Researcher: The target is a phage head closure protein from Massilia: MMNDRITLQRPGPGAGKLRAADAWVKVTEVWAKVLFPSGIEVVRAGTEVSIVKCSVRIRARRDIDTSWCVMFKGKAYDVESALPDTKDSQFMFLVCKGVS

The starting binder is a nanobody, numbered sequentially rather than by an antibody scheme: QVQLVESGGGSVQAGGSLRLSCAASGQTFNVIQLGWFRQAPGKEREGVAALTRFSGRTYYADSVKGRFTVSLDNAKNTVYLQMNSLKPEDTALYYCAAIKVDDGDSSSSGTYTYWGQGTQVTVSA

Folding the sequences together gives this model.
């Protein structure tokens, strides 16, 4: 059951040209299943943060690549890979990386 | 509320090297990209290099490819610009900038909205 809401964003027209504007573009919001399959969190004083991965299952689409990011519950996660769901071709998984 | 503080600027002779640092602090969890910009006297500000925070994708201006390297230490929230084989035309005020992404309206785009005060790099012939 996909009960999570995420926003998909991609590099915009300014990204490769190193412009100050339009480096990222909001594409759409979709329903998803977001899982944090291993969430070991290291917290220290100062600037140290924990880097975590998550698996984001969405309905299949062909336009996502590893330059995109996912916004979920106010946090940004970079897409590391976009993989088909081998058990159900209507869906796909995004393996994402961000901070917890 | 992201603060960016640059350091490492200075004067060097042509062919020399410098390493710039930019420490990010505050609410940095939605910072997804950091970049370096520069502005020479009488010129428009231009992008130099940028790096996506978690995936590590890099972008370089053609004028610096092969000479400059951008990198990030996520544990310290610090982005670096290693500048090698410096030329007099690299003389400029160098700024660190960050993109913080939120769930604004659908037409909103990631824009560098947080900027440091700049650090001067001077390359003499």

Where does it sit?

Modeller: Across the target's strands and a neighbouring loop. Binder I32, Q33 and I99 gather around target W24, while binder V101 and D103 meet target M71. Binder F54 lies against target I51, D78 and K97 to V99, and binder F37, Y59 and Y112 meet the loop preceding target W24. All structures and binding effects here are computed predictions, with no experimental measurement behind them.

Researcher: What do I99F and D105V do together in CDR3?

Modeller: The candidate ranks worse than the starting design, our baseline. F99 still rests on target W24, and V105 makes no lasting contact where aspartate grazed target K26. Binder Q33 trades its hydrogen bond with target W24 for contacts with K17, and binder F29 leaves target K75. Neither mutation can be blamed alone.

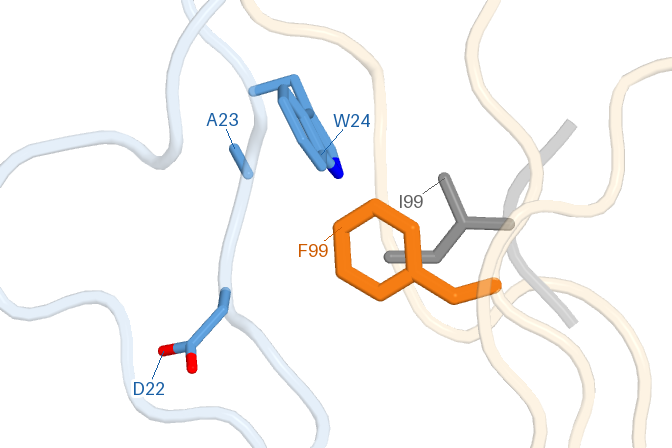
I99F beside target D22, A23 and W24, with the old side chain gray, the new one orange and target residues blue. In every panel, a dashed line is a polar contact in that particular model; some don't hold up in repeat predictions, and the text doesn't count them.

Researcher: And D103F, also in CDR3?

Modeller: Computed binding falls sharply. The aspartate lies against target M71, but with phenylalanine the binder cannot be placed reliably. Methionine often suits aromatic neighbours, so this spot may lack room or need a polar group.

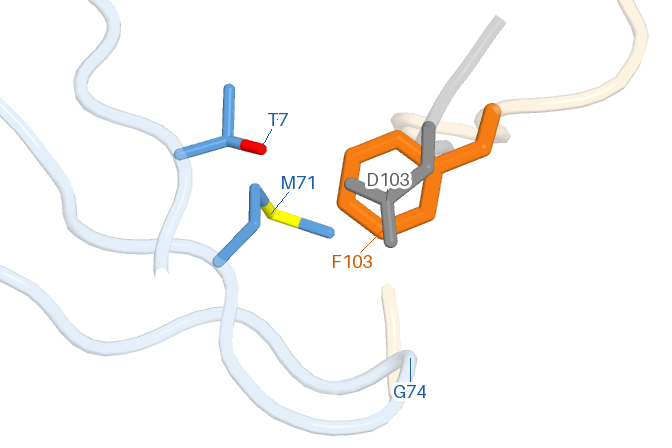
D103F with target T7, M71 and G74.

Researcher: How does Y59D in CDR2 fare?

Modeller: It underperforms in silico. Tyrosine covers target A15, G16 and L18, whereas aspartate meets only K17. A short, charged side chain probably cannot replace the ring's broad contact with that loop.

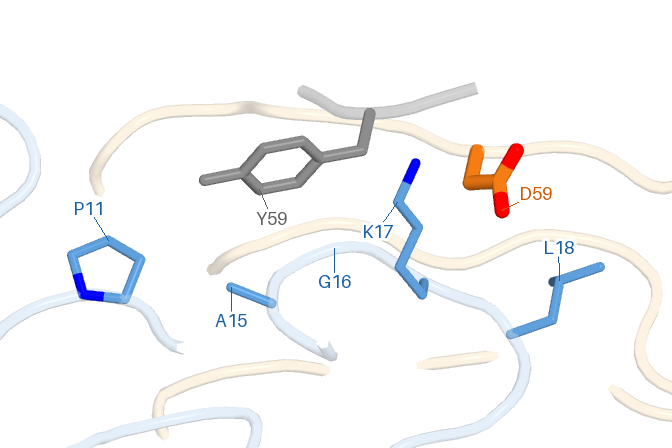
Y59D with target P11 and A15 to L18.

Researcher: What about R53H with F54I in CDR2?

Modeller: That ranks far worse. Originally R53 brushes target V49, D78 and V99, while F54 spreads over the patch around target K97. The candidate has no dependable pose. Losing the ring is a plausible cause, though the mutations are not separated.

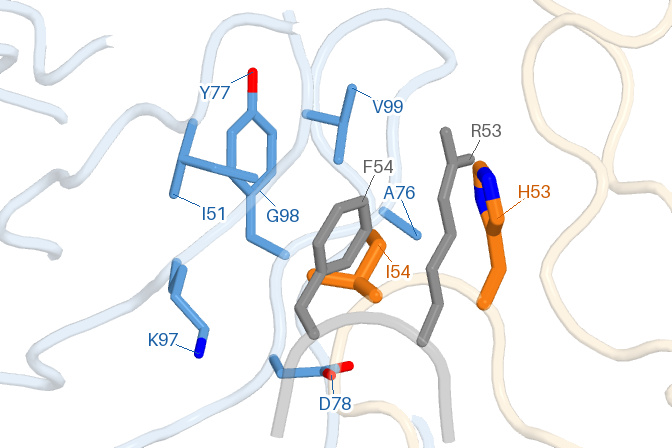
F54I and R53H with target I51, D78 and K97 to V99.

Researcher: And F54Y alone?

Modeller: It is a poorer predicted binder. Tyrosine keeps the same packing partners and the backbone hydrogen bond to target D78, while binder D103 moves from target M71 to G74. The local contacts do not explain the decline.

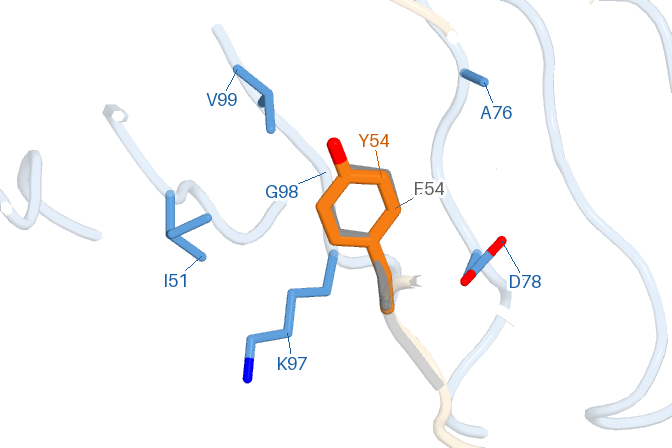
F54Y among target I51, D78, K97, G98 and V99.

Researcher: Suppose CDR2 takes R53D and S55T.

Modeller: The pair is predicted to be very harmful. No reliable placement emerges, whereas the baseline's S55 backbone hydrogen-bonds to target D78. An acid at binder position 53 might repel that aspartate, or the branched threonine might crowd the loop.

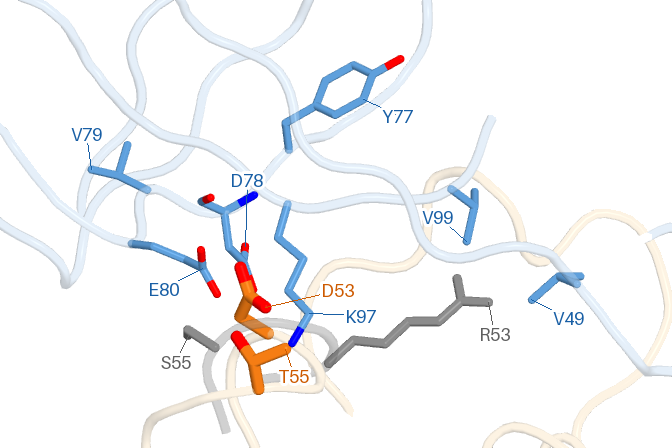
S55T and R53D laid onto the earlier design's pose, near target V49, D78, E80 and V99.

Researcher: What comes of Y59E in CDR2 with S106Y in CDR3?

Modeller: A large drop in computed binding, with the pose left uncertain. The pair removes the ring lying on target A15, G16 and L18 and adds bulk where serine only skims target K26. Y59D suggests that the lost ring contributes.

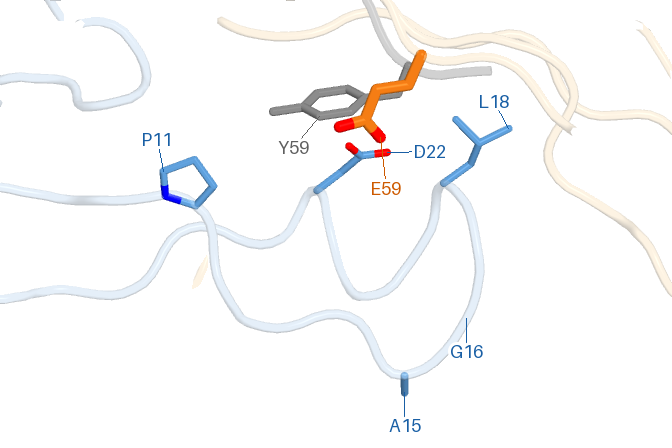
Y59E near target A15, G16, L18 and D22.

Researcher: What does G104I do in CDR3?

Modeller: It is predicted to be harmless but no help, so glycine stays. Glycine hardly reaches target K26, while isoleucine rests on both W24 and K26. Binder V101 gains contact with target A76, but binder N30 loses its hydrogen bond there, perhaps offsetting the gains.

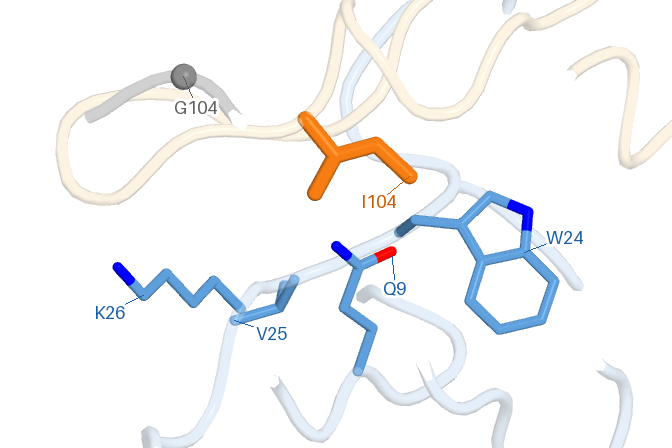
G104I with target Q9 and W24 to K26, the old binder laid onto the new pose.

Researcher: And Q33V in CDR1?

Modeller: It ranks about level and is not kept. Nonpolar contact replaces the hydrogen bond to target W24. Tryptophan offers both a polar NH and a broad ring, so either partner apparently serves.

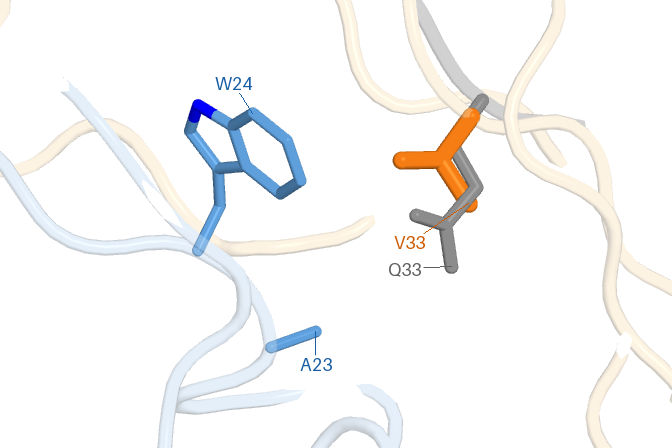
Q33V beside target A23 and W24.

Researcher: How about S108W with Y112M in CDR3?

Modeller: Computed binding goes down. Y112 lies on target A20 and shares a backbone hydrogen bond with it, while S108 grazes target W24. Neither replacement holds a stable contact, and binder F29, R57 and Y59 each lose some packing. The lost hold on the target's loop may matter.

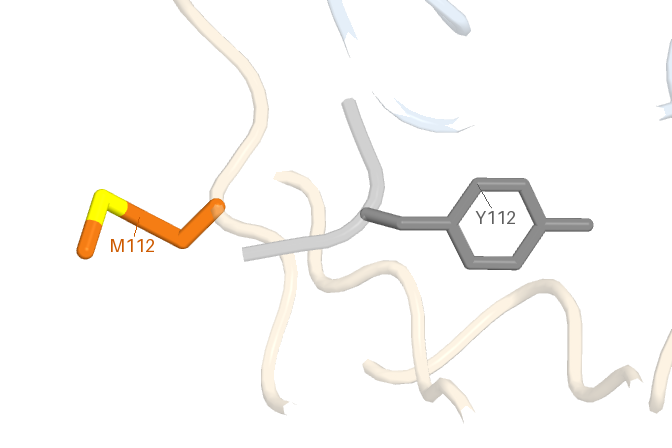
Y112M, the old binder laid onto the new pose, with no target residue close enough to draw.

Researcher: What happens with S55L in CDR2?

Modeller: This candidate ranks worse. Leucine keeps the backbone hydrogen bond to target D78 and adds packing against D78, E80 and K97, while binder D103 leaves target M71. A greasy side chain probably suits those charged neighbours poorly.

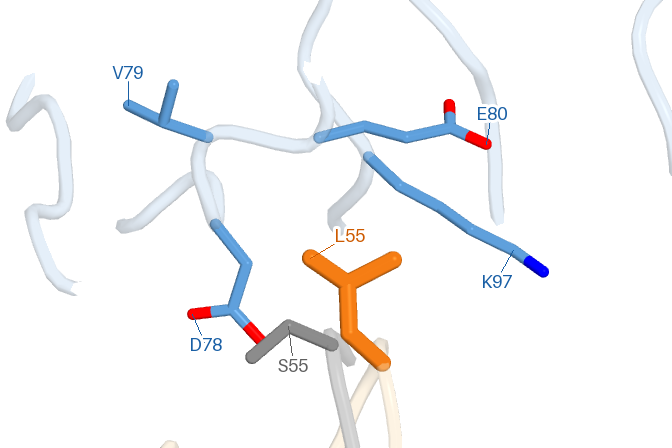
S55L with target D78, V79, E80 and K97.

Researcher: And S55Y?

Modeller: It underperforms badly in silico. Serine sits with its backbone bonded to target D78, but tyrosine leaves no trustworthy pose. A wide, rigid ring may not fit there.

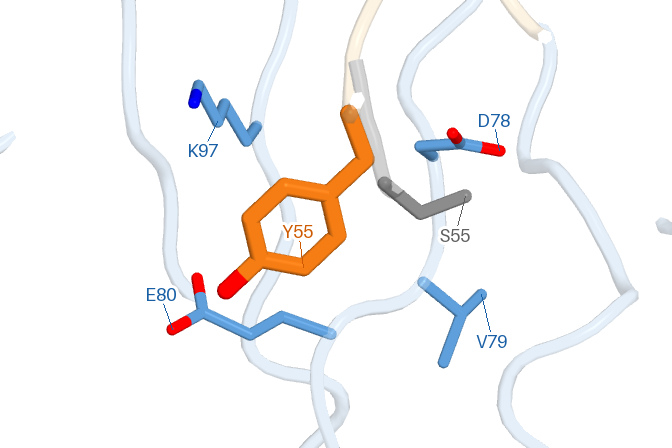
S55Y near target D78 to E80 and K97.

Researcher: What about F54K with S55R?

Modeller: That is a much poorer predicted binder, with no settled placement. Positive charges might seem suited to target D78, but this pair also removes the ring covering target K97 to V99. Arginine's own effect remains unknown.

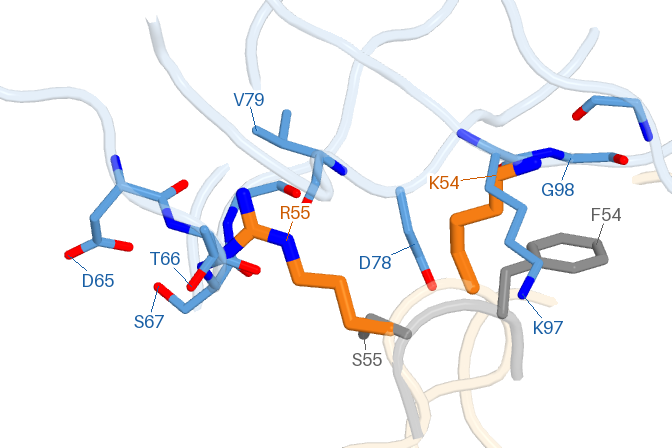
F54K and S55R laid onto the earlier design's pose, near target T66, D78, V79 and K97.

Researcher: How does D102T in CDR3 compare?

Modeller: Computed binding is essentially unchanged, and the baseline stands. Aspartate skims target Q9 and M71. Threonine adds a hydrogen bond to Q9 through its backbone, so the side chain may matter little.

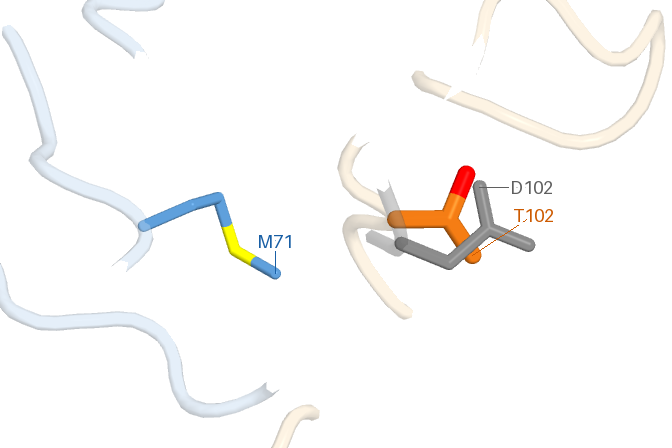
D102T beside target M71.

Researcher: And R53E with F54V in CDR2?

Modeller: They rank far worse, and the binder's position becomes uncertain. Valine probably covers too little of the patch that phenylalanine occupies, and glutamate brings negative charge near target D78. Either could be responsible.

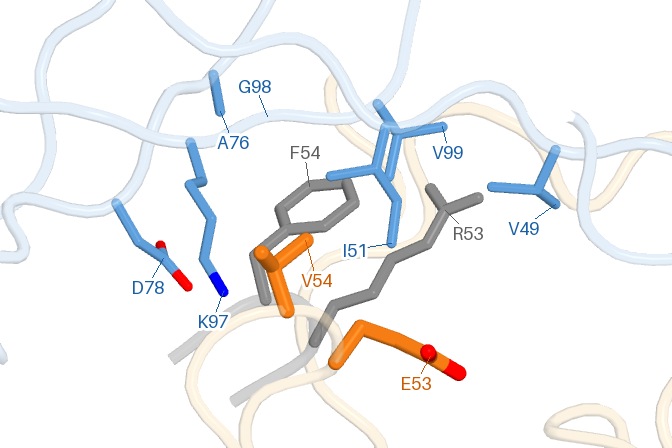
F54V and R53E with target V49, I51, D78, K97 and V99.

Researcher: What do S55K in CDR2 and V101L in CDR3 do?

Modeller: Together they outperform the baseline in silico, and both are carried forward. Where serine offered a backbone hydrogen bond, lysine forms a salt bridge with target D78 and hydrogen-bonds to the backbones of target T66 and V79. Its flexible chain and charged tip seem suited to this polar patch. Leucine keeps valine's contact with target M71 and extends to Q9 and W24. Binder F54 gives up target I51 and its backbone bond to D78. The gain cannot be assigned to one mutation.

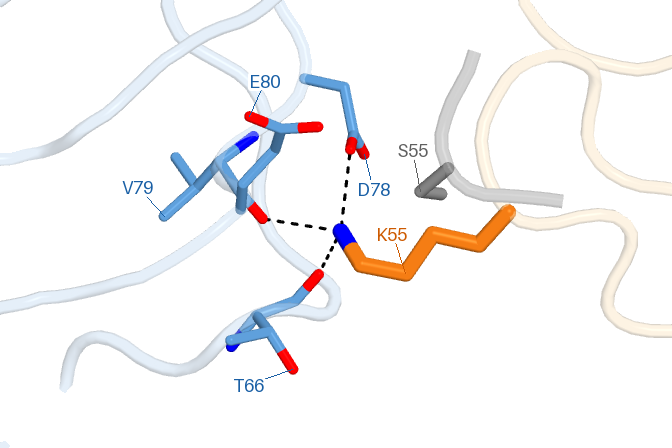
S55K with target T66, D78, V79 and E80.

Researcher: What does I99F in CDR3 do on this baseline?

Modeller: Computed binding goes up, making this the new baseline. Isoleucine meets target W24, and the larger ring also reaches A21. Binder Q33 shifts from target W24 to A21 and the D22 backbone, and binder Y59 gains a hydrogen bond to target D22. Closer engagement of that loop may outweigh packing lost by binder F37 and K55. The earlier decline with I99F could reflect D105V or the different background.

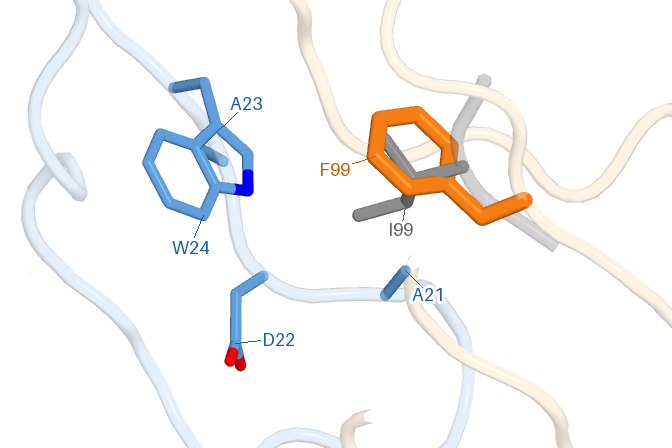
I99F beside target A21 to W24.

Researcher: What about F54G in CDR2?

Modeller: It is predicted to be very harmful. Phenylalanine rests on target D78, K97 and G98, whereas glycine scarcely reaches D78. The binder shifts, its F29 leaving target K75 and its Q33 returning to target W24. This suggests that the ring anchors the whole pose.

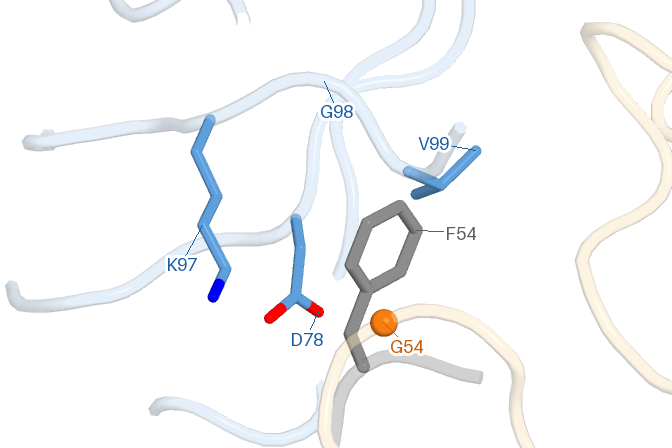
F54G with target D78 and K97 to V99.

Researcher: And Q33N in CDR1 with D103E in CDR3?

Modeller: The candidate ranks far worse. The shorter N33 loses the packing on target A21 and the bond to the D22 backbone, and binder Y59 also leaves target D22. The longer E103 still meets target M71 but trades hydrogen bonds with T7 and K26 for one to the G74 backbone. Both mutations preserve the functional group, so reach probably matters at one or both positions.

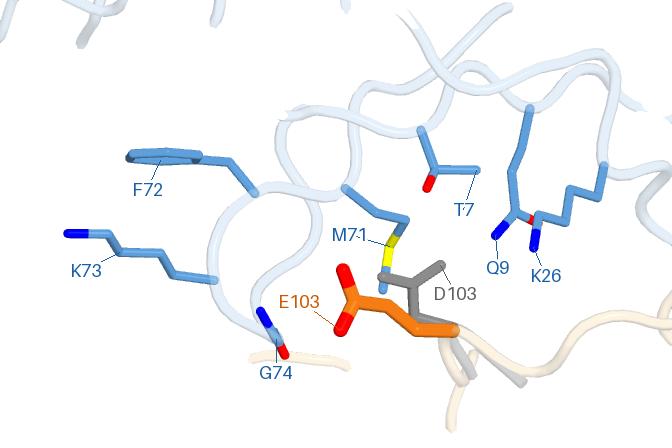
D103E with target T7, K26, M71 and G74.

Researcher: Which design is best overall?

Modeller: The one carrying S55K, I99F and V101L, which ranks far better than the start and has a confidently predicted interface: QVQLVESGGGSVQAGGSLRLSCAASGQTFNVIQLGWFRQAPGKEREGVAALTRFKGRTYYADSVKGRFTVSLDNAKNTVYLQMNSLKPEDTALYYCAAFKLDDGDSSSSGTYTYWGQGTQVTVSA

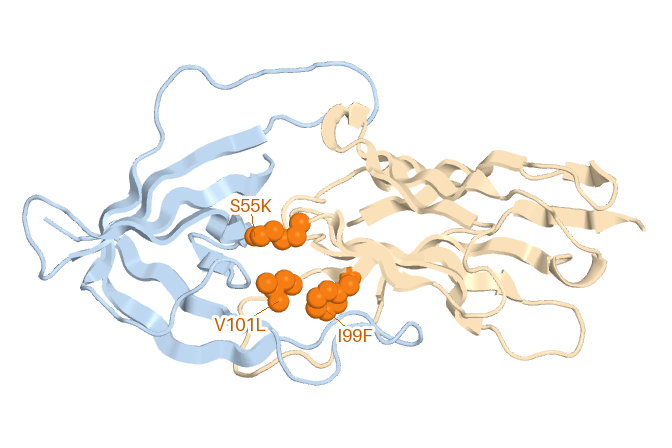
The final complex, with the target pale blue, the binder pale orange and side chains that differ from the start as orange spheres.

Researcher: What does this target want from a binder?

Modeller: In CDR2, the predictions favor phenylalanine at 54 against target D78, K97 and G98, and tyrosine at 59 along the target's loop. In CDR3, they favor phenylalanine at 99 across target A21 and W24, and aspartate at 103 beside target T7, K26 and M71. Binder K55, pairing with target D78, and binder L101, packing on target W24 and M71, are supported as a pair.

They disfavor replacing binder F54, even with tyrosine, and putting leucine or tyrosine at 55, an acid at 59 or phenylalanine at 103. Acids at 53 and the loss of binder Y112 are suspect, though seen only alongside other mutations. Binder positions 33, 102 and 104 each tolerate a substitution in the starting design, but their new contacts bring no predicted gain.